A binder at this site has to cover a protruding loop and the strands beside it, where small nonpolar side chains lie among lysines, histidines and hydroxyl groups. It must bury the greasy parts while leaving the polar ones with partners or access to water. The target is primosomal replication protein N from Motilimonas, and the binder is an 86-residue helical minibinder. All structures and binding effects described here are computed, and none is measured.

Target sequence: MTENCLLLTGELINAPKLSKSPAGVVHCKFKLKHESRQTEAKYTRQCFCIMPVVVTGDIASQITEQIDKGSNIKVSGFLTSHKTQSGHGELVLHAQYIEKLF

Starting binder: GNVVARQFAKRLKEAGIPYSDEQRKNMLEYARELNRKVYAVLRGASPEEIERKVDQAFDRIPVEAIFFTDEEEFSAAVLSYLRENQ

At the start, the binder's Phe8, Tyr30 and Phe74 surround Pro22 in the target loop, while its Gln23, Asn26 and Met27 meet target Ala23. Binder Ile66, Phe67 and Glu71 make backbone hydrogen bonds to target Lys20, Ser21 and Ala23, and binder Asp70 forms a salt bridge with target Lys29. Swaps always refer to the binder, and each variant is compared with the parent sequence, meaning the best design up to that point.

The first variant, Gln23Glu, ranks about the same as the starting design and is not kept. Both side chains, in helix 2, rest against target Ala23. They are nearly the same shape, and this contact seems indifferent to the added charge.

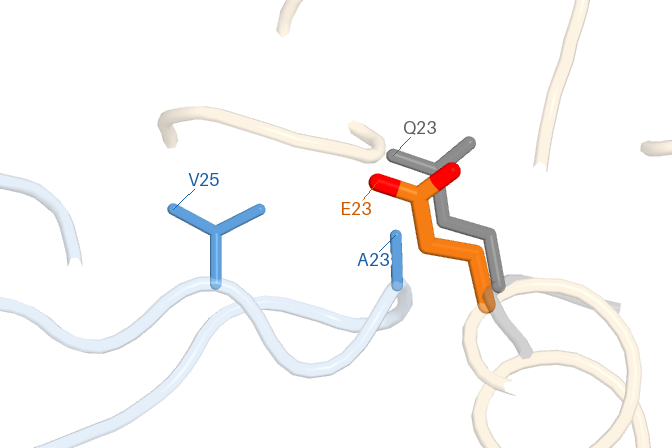
Gln23Glu near target Ala23 and Val25, with the old side chain in gray, the new one in orange and target residues in blue. Each close-up shows one of several predicted models, with close polar atoms joined by dashes; the text goes by what most predictions agree on, which may be fewer bonds.

Glu72Asn is predicted to be harmless but no help. Neither residue at this helix 5 position holds a lasting contact with the target, so there is little to lose by removing the charge.

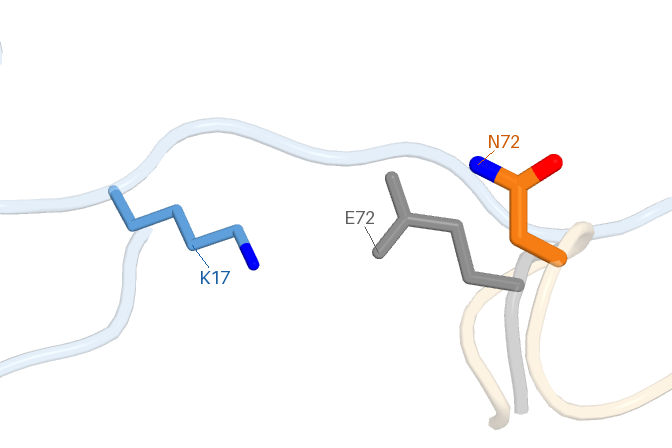
Glu72Asn, shown with target Lys17.

Phe8Trp and Asp70Glu together rank worse. In helix 1, Trp8 loses the contact that phenylalanine had with target Pro22. In the loop before helix 5, Glu70 still lies against target Ser19 but lacks the aspartate's hydrogen bond to it and the salt bridge to Lys29. Either loss could matter.

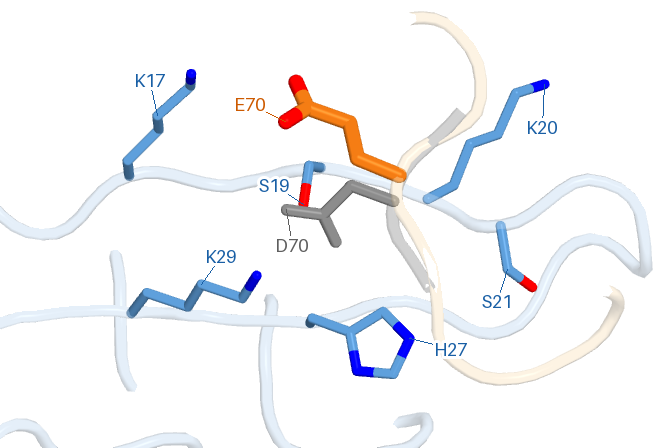
Asp70Glu among target Ser19, Lys20, Ser21, His27 and Lys29.

With Ala65Ile and Phe67Trp, the binder is far less likely to bind, by the model. In the parent sequence, these helix 4 residues sit at the target loop, Ala65 grazing Pro22 and Phe67 covering Ala23 and Val25. Two larger side chains may crowd the fit, but the variant's placement is too uncertain to show its contacts.

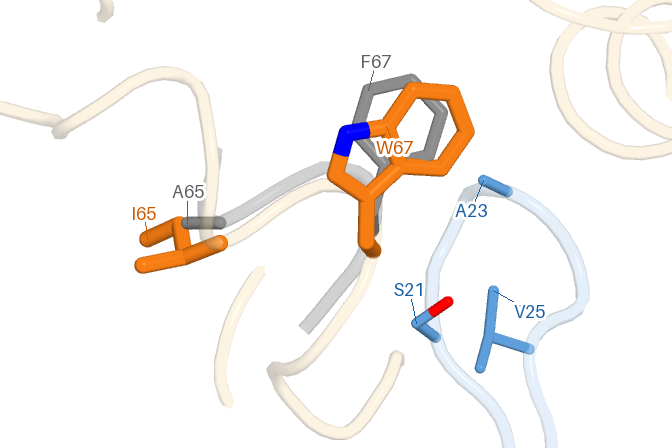
Phe67Trp and Ala65Ile, with target Ser21, Ala23 and Val25.

Glu72Ala leaves predicted affinity about where it is. Alanine, like the glutamate it replaces, stays clear of the target, so this side chain appears to add little in the starting design.

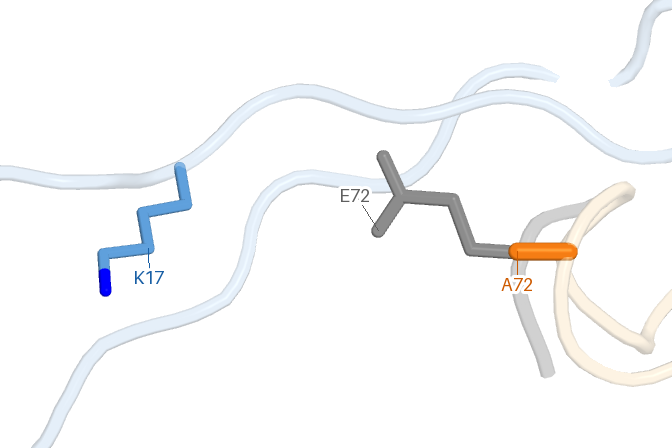
Glu72Ala, shown with target Lys17.

Predicted affinity falls with Phe67Leu and Glu71Ile. Leu67 keeps the backbone hydrogen bond to target Ser21 but no longer covers Ala23 and Val25. Ile71 keeps its backbone bond to target Lys20 while losing the packing against that residue. Binder Ile66 also loses its bond to Ser21, and new contacts from binder Phe68 to Val25 and His27 and from binder Glu73 to His82 evidently do not compensate.

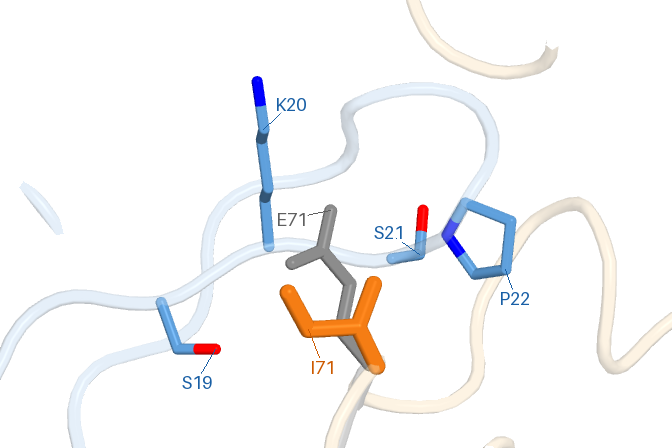
Glu71Ile near target Ser19, Lys20, Ser21 and Pro22, with the old binder laid onto the new pose.

Phe8Tyr, on its own, is predicted to be harmful. Phenylalanine sits against target Pro22, whereas tyrosine only brushes it. Proline rings pair well with aromatic faces, and this result, along with the earlier tryptophan, suggests that anything larger or more polar than phenylalanine fits poorly here.

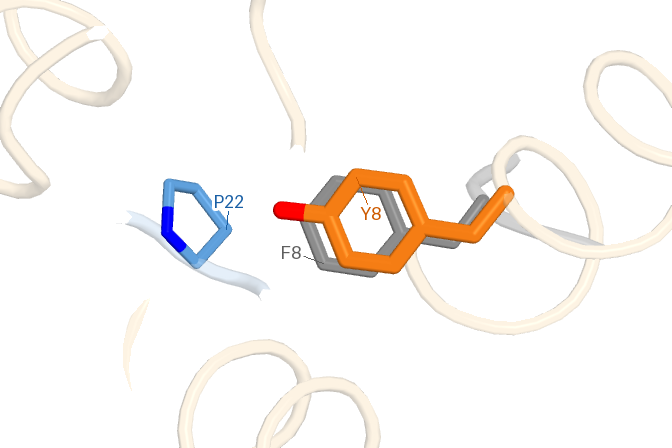
Phe8Tyr beside target Pro22.

Phe68Asn ranks better and is carried into the parent sequence. The phenylalanine in helix 4 makes only glancing contact with target Ser21 and His27. With asparagine, the backbone at this position hydrogen-bonds to His27, although binder Asp70 loses its packing against Ser19. A small polar residue may suit this polar patch better than a poorly buried ring. The bond is probably only part of the explanation, since Phe68 also forms it in the Phe67Leu and Glu71Ile variant.

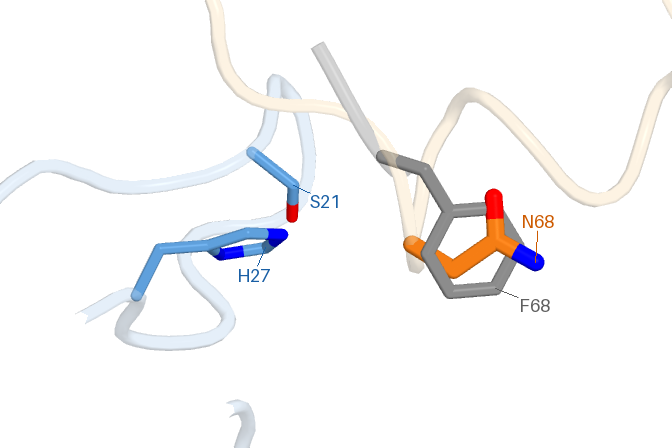
Phe68Asn with target Ser21 and His27.

The variant carrying Ile66Val and Phe67Glu is predicted to bind worse than the new parent sequence. Val66 preserves the backbone bonds to target Ser21 and Ala23 and nestles against Ala23. Glu67 still reaches Val25 and adds a backbone bond to His27, but gives up Ala23. The binder's Phe8 slips off Pro22 and its Asn68 loses the His27 bond. These losses seem to outweigh new salt bridges from binder Glu72 and Glu73 to target Lys17 and Lys29.

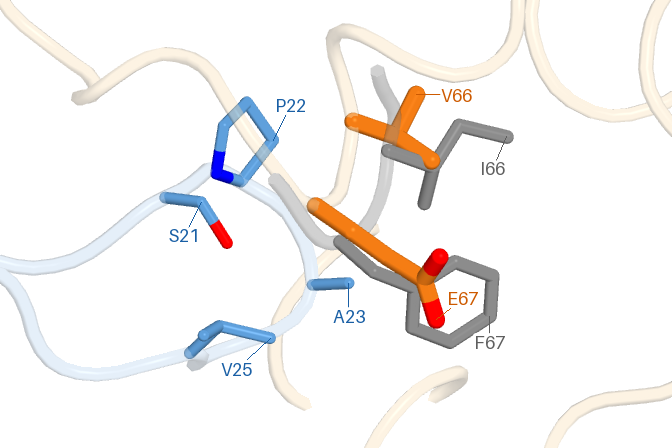
Phe67Glu and Ile66Val around target Ser21, Pro22, Ala23 and Val25.

Pairing Ile66Val with Phe67Ala also lowers predicted affinity. Ala67 retains the backbone bond to target Ser21 but is too short to cover Ala23 or Val25, and the same Phe8 and Asn68 contacts disappear. Loss of the ring is a plausible cause, though the valine shared by both variants could contribute.

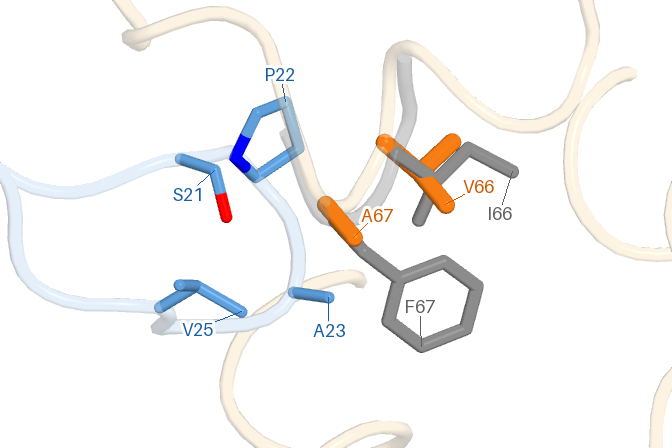
Phe67Ala and Ile66Val around target Ser21, Pro22, Ala23 and Val25.

Glu73Gly makes no real difference to the ranking. The glutamate in helix 5 only skims target Lys29 and His82, and glycine makes no lasting contact, while binder Asp70 settles back against Ser19. The acid apparently contributes little here.

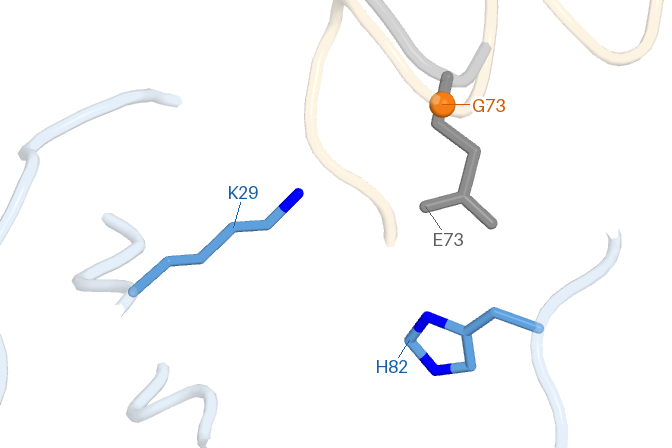
Glu73Gly near target Lys29 and His82.

Asp70Glu, now alone and in the Asn68 background, is predicted to bind about as well as the parent sequence and is not adopted. The longer acid keeps the salt bridge to target Lys29 and the contact with His27, and adds packing against Lys29 and Ser19 and a hydrogen bond to Ser19. These extras bring no predicted gain. The result points toward Phe8Trp as the trouble in the earlier pair, although the backgrounds differ.

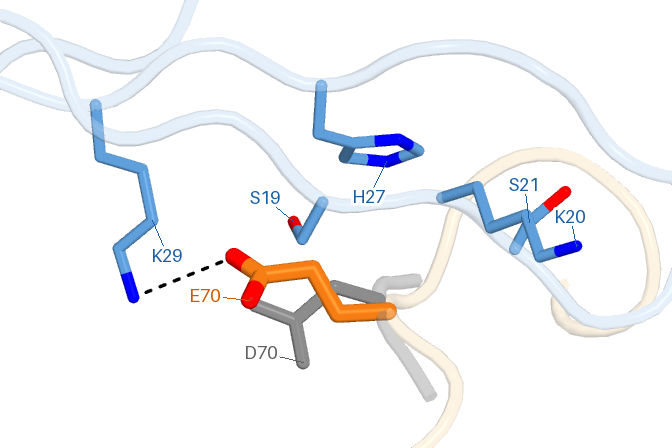
Asp70Glu among target Ser19, Lys20, Ser21, His27 and Lys29.

Glu71Trp ranks level with the parent sequence. Tryptophan stays against target Pro22 and keeps the backbone-to-backbone bond with Lys20, but gives up the glutamate's packing against Lys20 and Ser21. Such a bond needs no particular side chain, which may explain the tolerance.

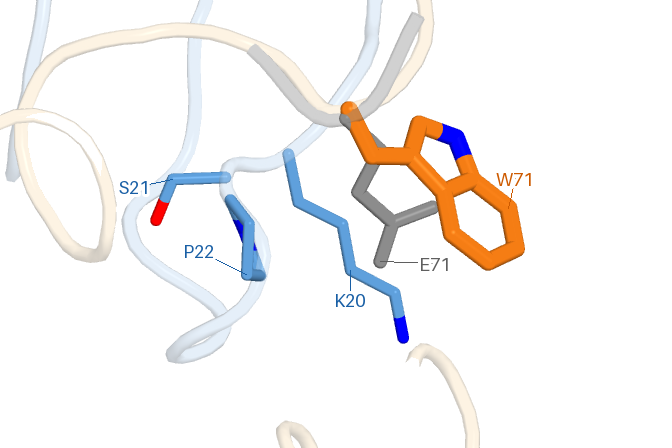
Glu71Trp with target Lys20, Ser21 and Pro22.

With Arg43Lys and Glu73Phe, predicted affinity rises sharply, and both swaps enter the parent sequence. Position 43, in a loop, stays away from the target with either residue. Phe73 lies against target His82 and Val92, where a ring offers a broad nonpolar face that neither glutamate nor glycine can. More of helix 5 now engages: binder Glu72 forms a salt bridge with Lys29, and binder Ala76 meets Lys83 and Thr84. The phenylalanine is the likelier source of the gain, but no variant separates the two swaps.

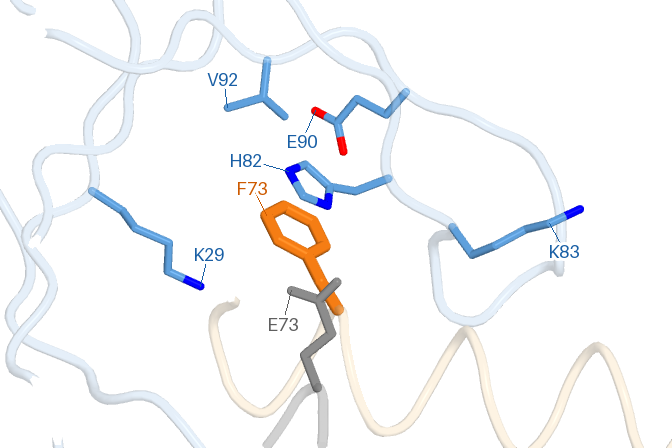
Glu73Phe among target Lys29, His82, Lys83, Glu90 and Val92.

The predicted effect of Ala76Ser is neutral, so alanine stays. Serine keeps this helix 5 position against target Lys83 and Thr84 and adds hydrogen bonds to the backbone of Thr84 and Gln85. Those bonds may simply replace ones that the same groups would make with water.

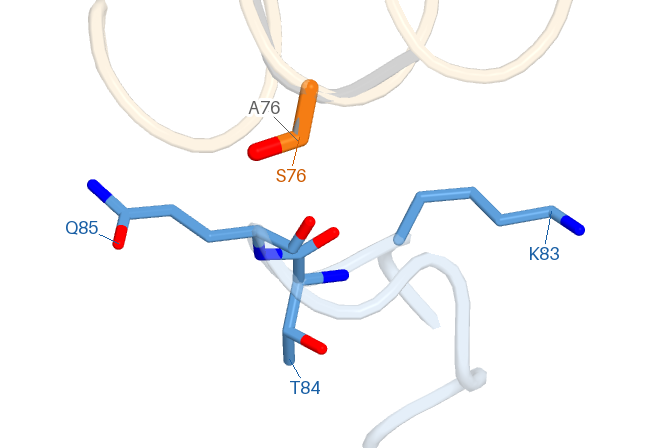
Ala76Ser beside target Lys83, Thr84 and Gln85.

Thr69His combined with Glu72Asp makes the binder less likely to bind, by the model. In the binder's loop, Thr69 lightly touches target Lys20, Ser21, Pro22, His27 and His82, whereas His69 leans on His82. Asp72 keeps the salt bridge to Lys29. The contacts give no clear reason for the drop.

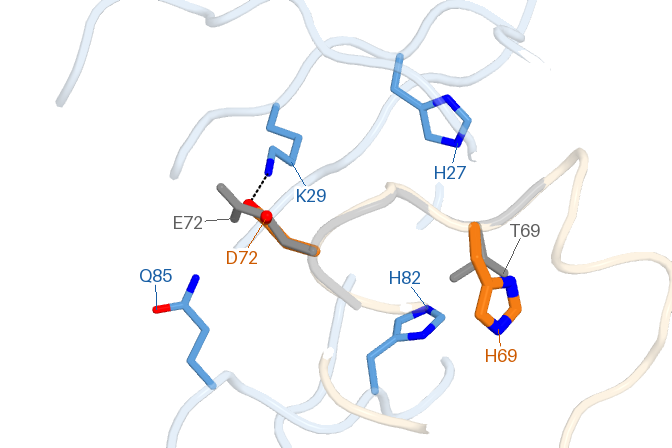
Thr69His and Glu72Asp with target His27, Lys29, His82 and Gln85.

Ala76Val ranks about the same as the parent sequence and is not kept. Valine extends the contact from target Lys83 and Thr84 to Gln85, and binder Glu84 gains a salt bridge to Lys83. As with serine, additions along this polar edge seem to count for little.

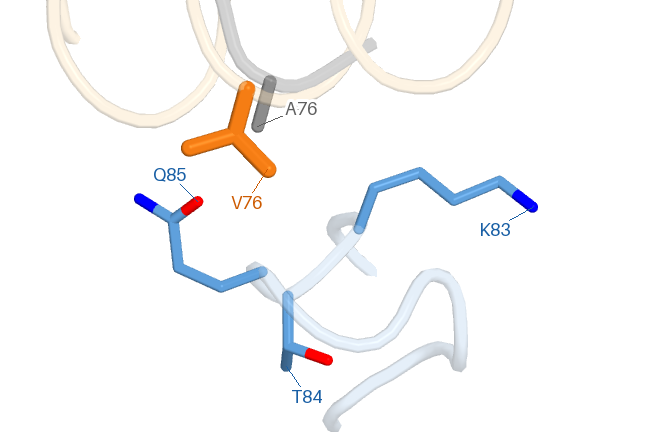
Ala76Val beside target Lys83, Thr84 and Gln85.

The best design overall carries Arg43Lys, Phe68Asn and Glu73Phe. It ranks far better than the start, and its interface is predicted with confidence.

Final binder: GNVVARQFAKRLKEAGIPYSDEQRKNMLEYARELNRKVYAVLKGASPEEIERKVDQAFDRIPVEAIFNTDEEFFSAAVLSYLRENQ

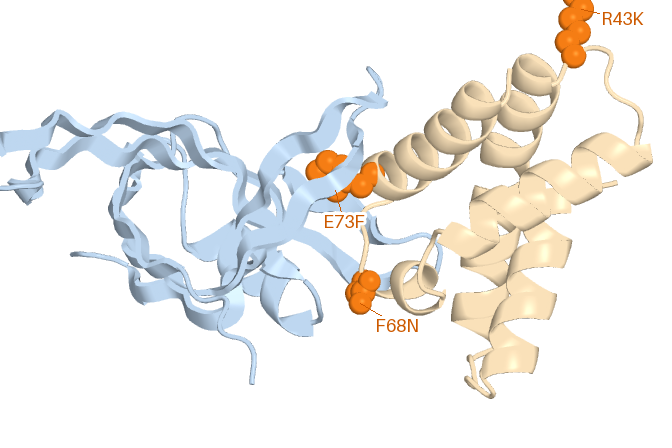
The final complex, with the target in pale blue, the binder in pale orange and the side chains that differ from the start as orange spheres.

For this target, the predictions favor a binder that encloses the loop at Pro22 and Ala23 and also reaches the strand surface at His82 and Val92. On the binder, that means phenylalanine at position 8, joining Tyr30 and Phe74 around the proline, and phenylalanine at 73 for the strands. Phe67, over target Ala23 and Val25, also looks worth keeping: every variant that replaces it ranks worse, though each carries a second swap. Backbone hydrogen bonds from binder positions 66, 67 and 71 hold the target from Lys20 to Ala23.

Among the polar positions, the predictions prefer asparagine to phenylalanine at 68, even though its bond to His27 is not a steady feature of the final complex. They accept either acid at 70, facing target Lys29, and tolerate the single swaps tried at 23, 71 and 76. They argue against larger rings at 8, against enlarging 65 and 67 together, and against combining His69 with Asp72. Extra hydrogen bonds or salt bridges at the rim are not, by themselves, a reason to expect tighter binding.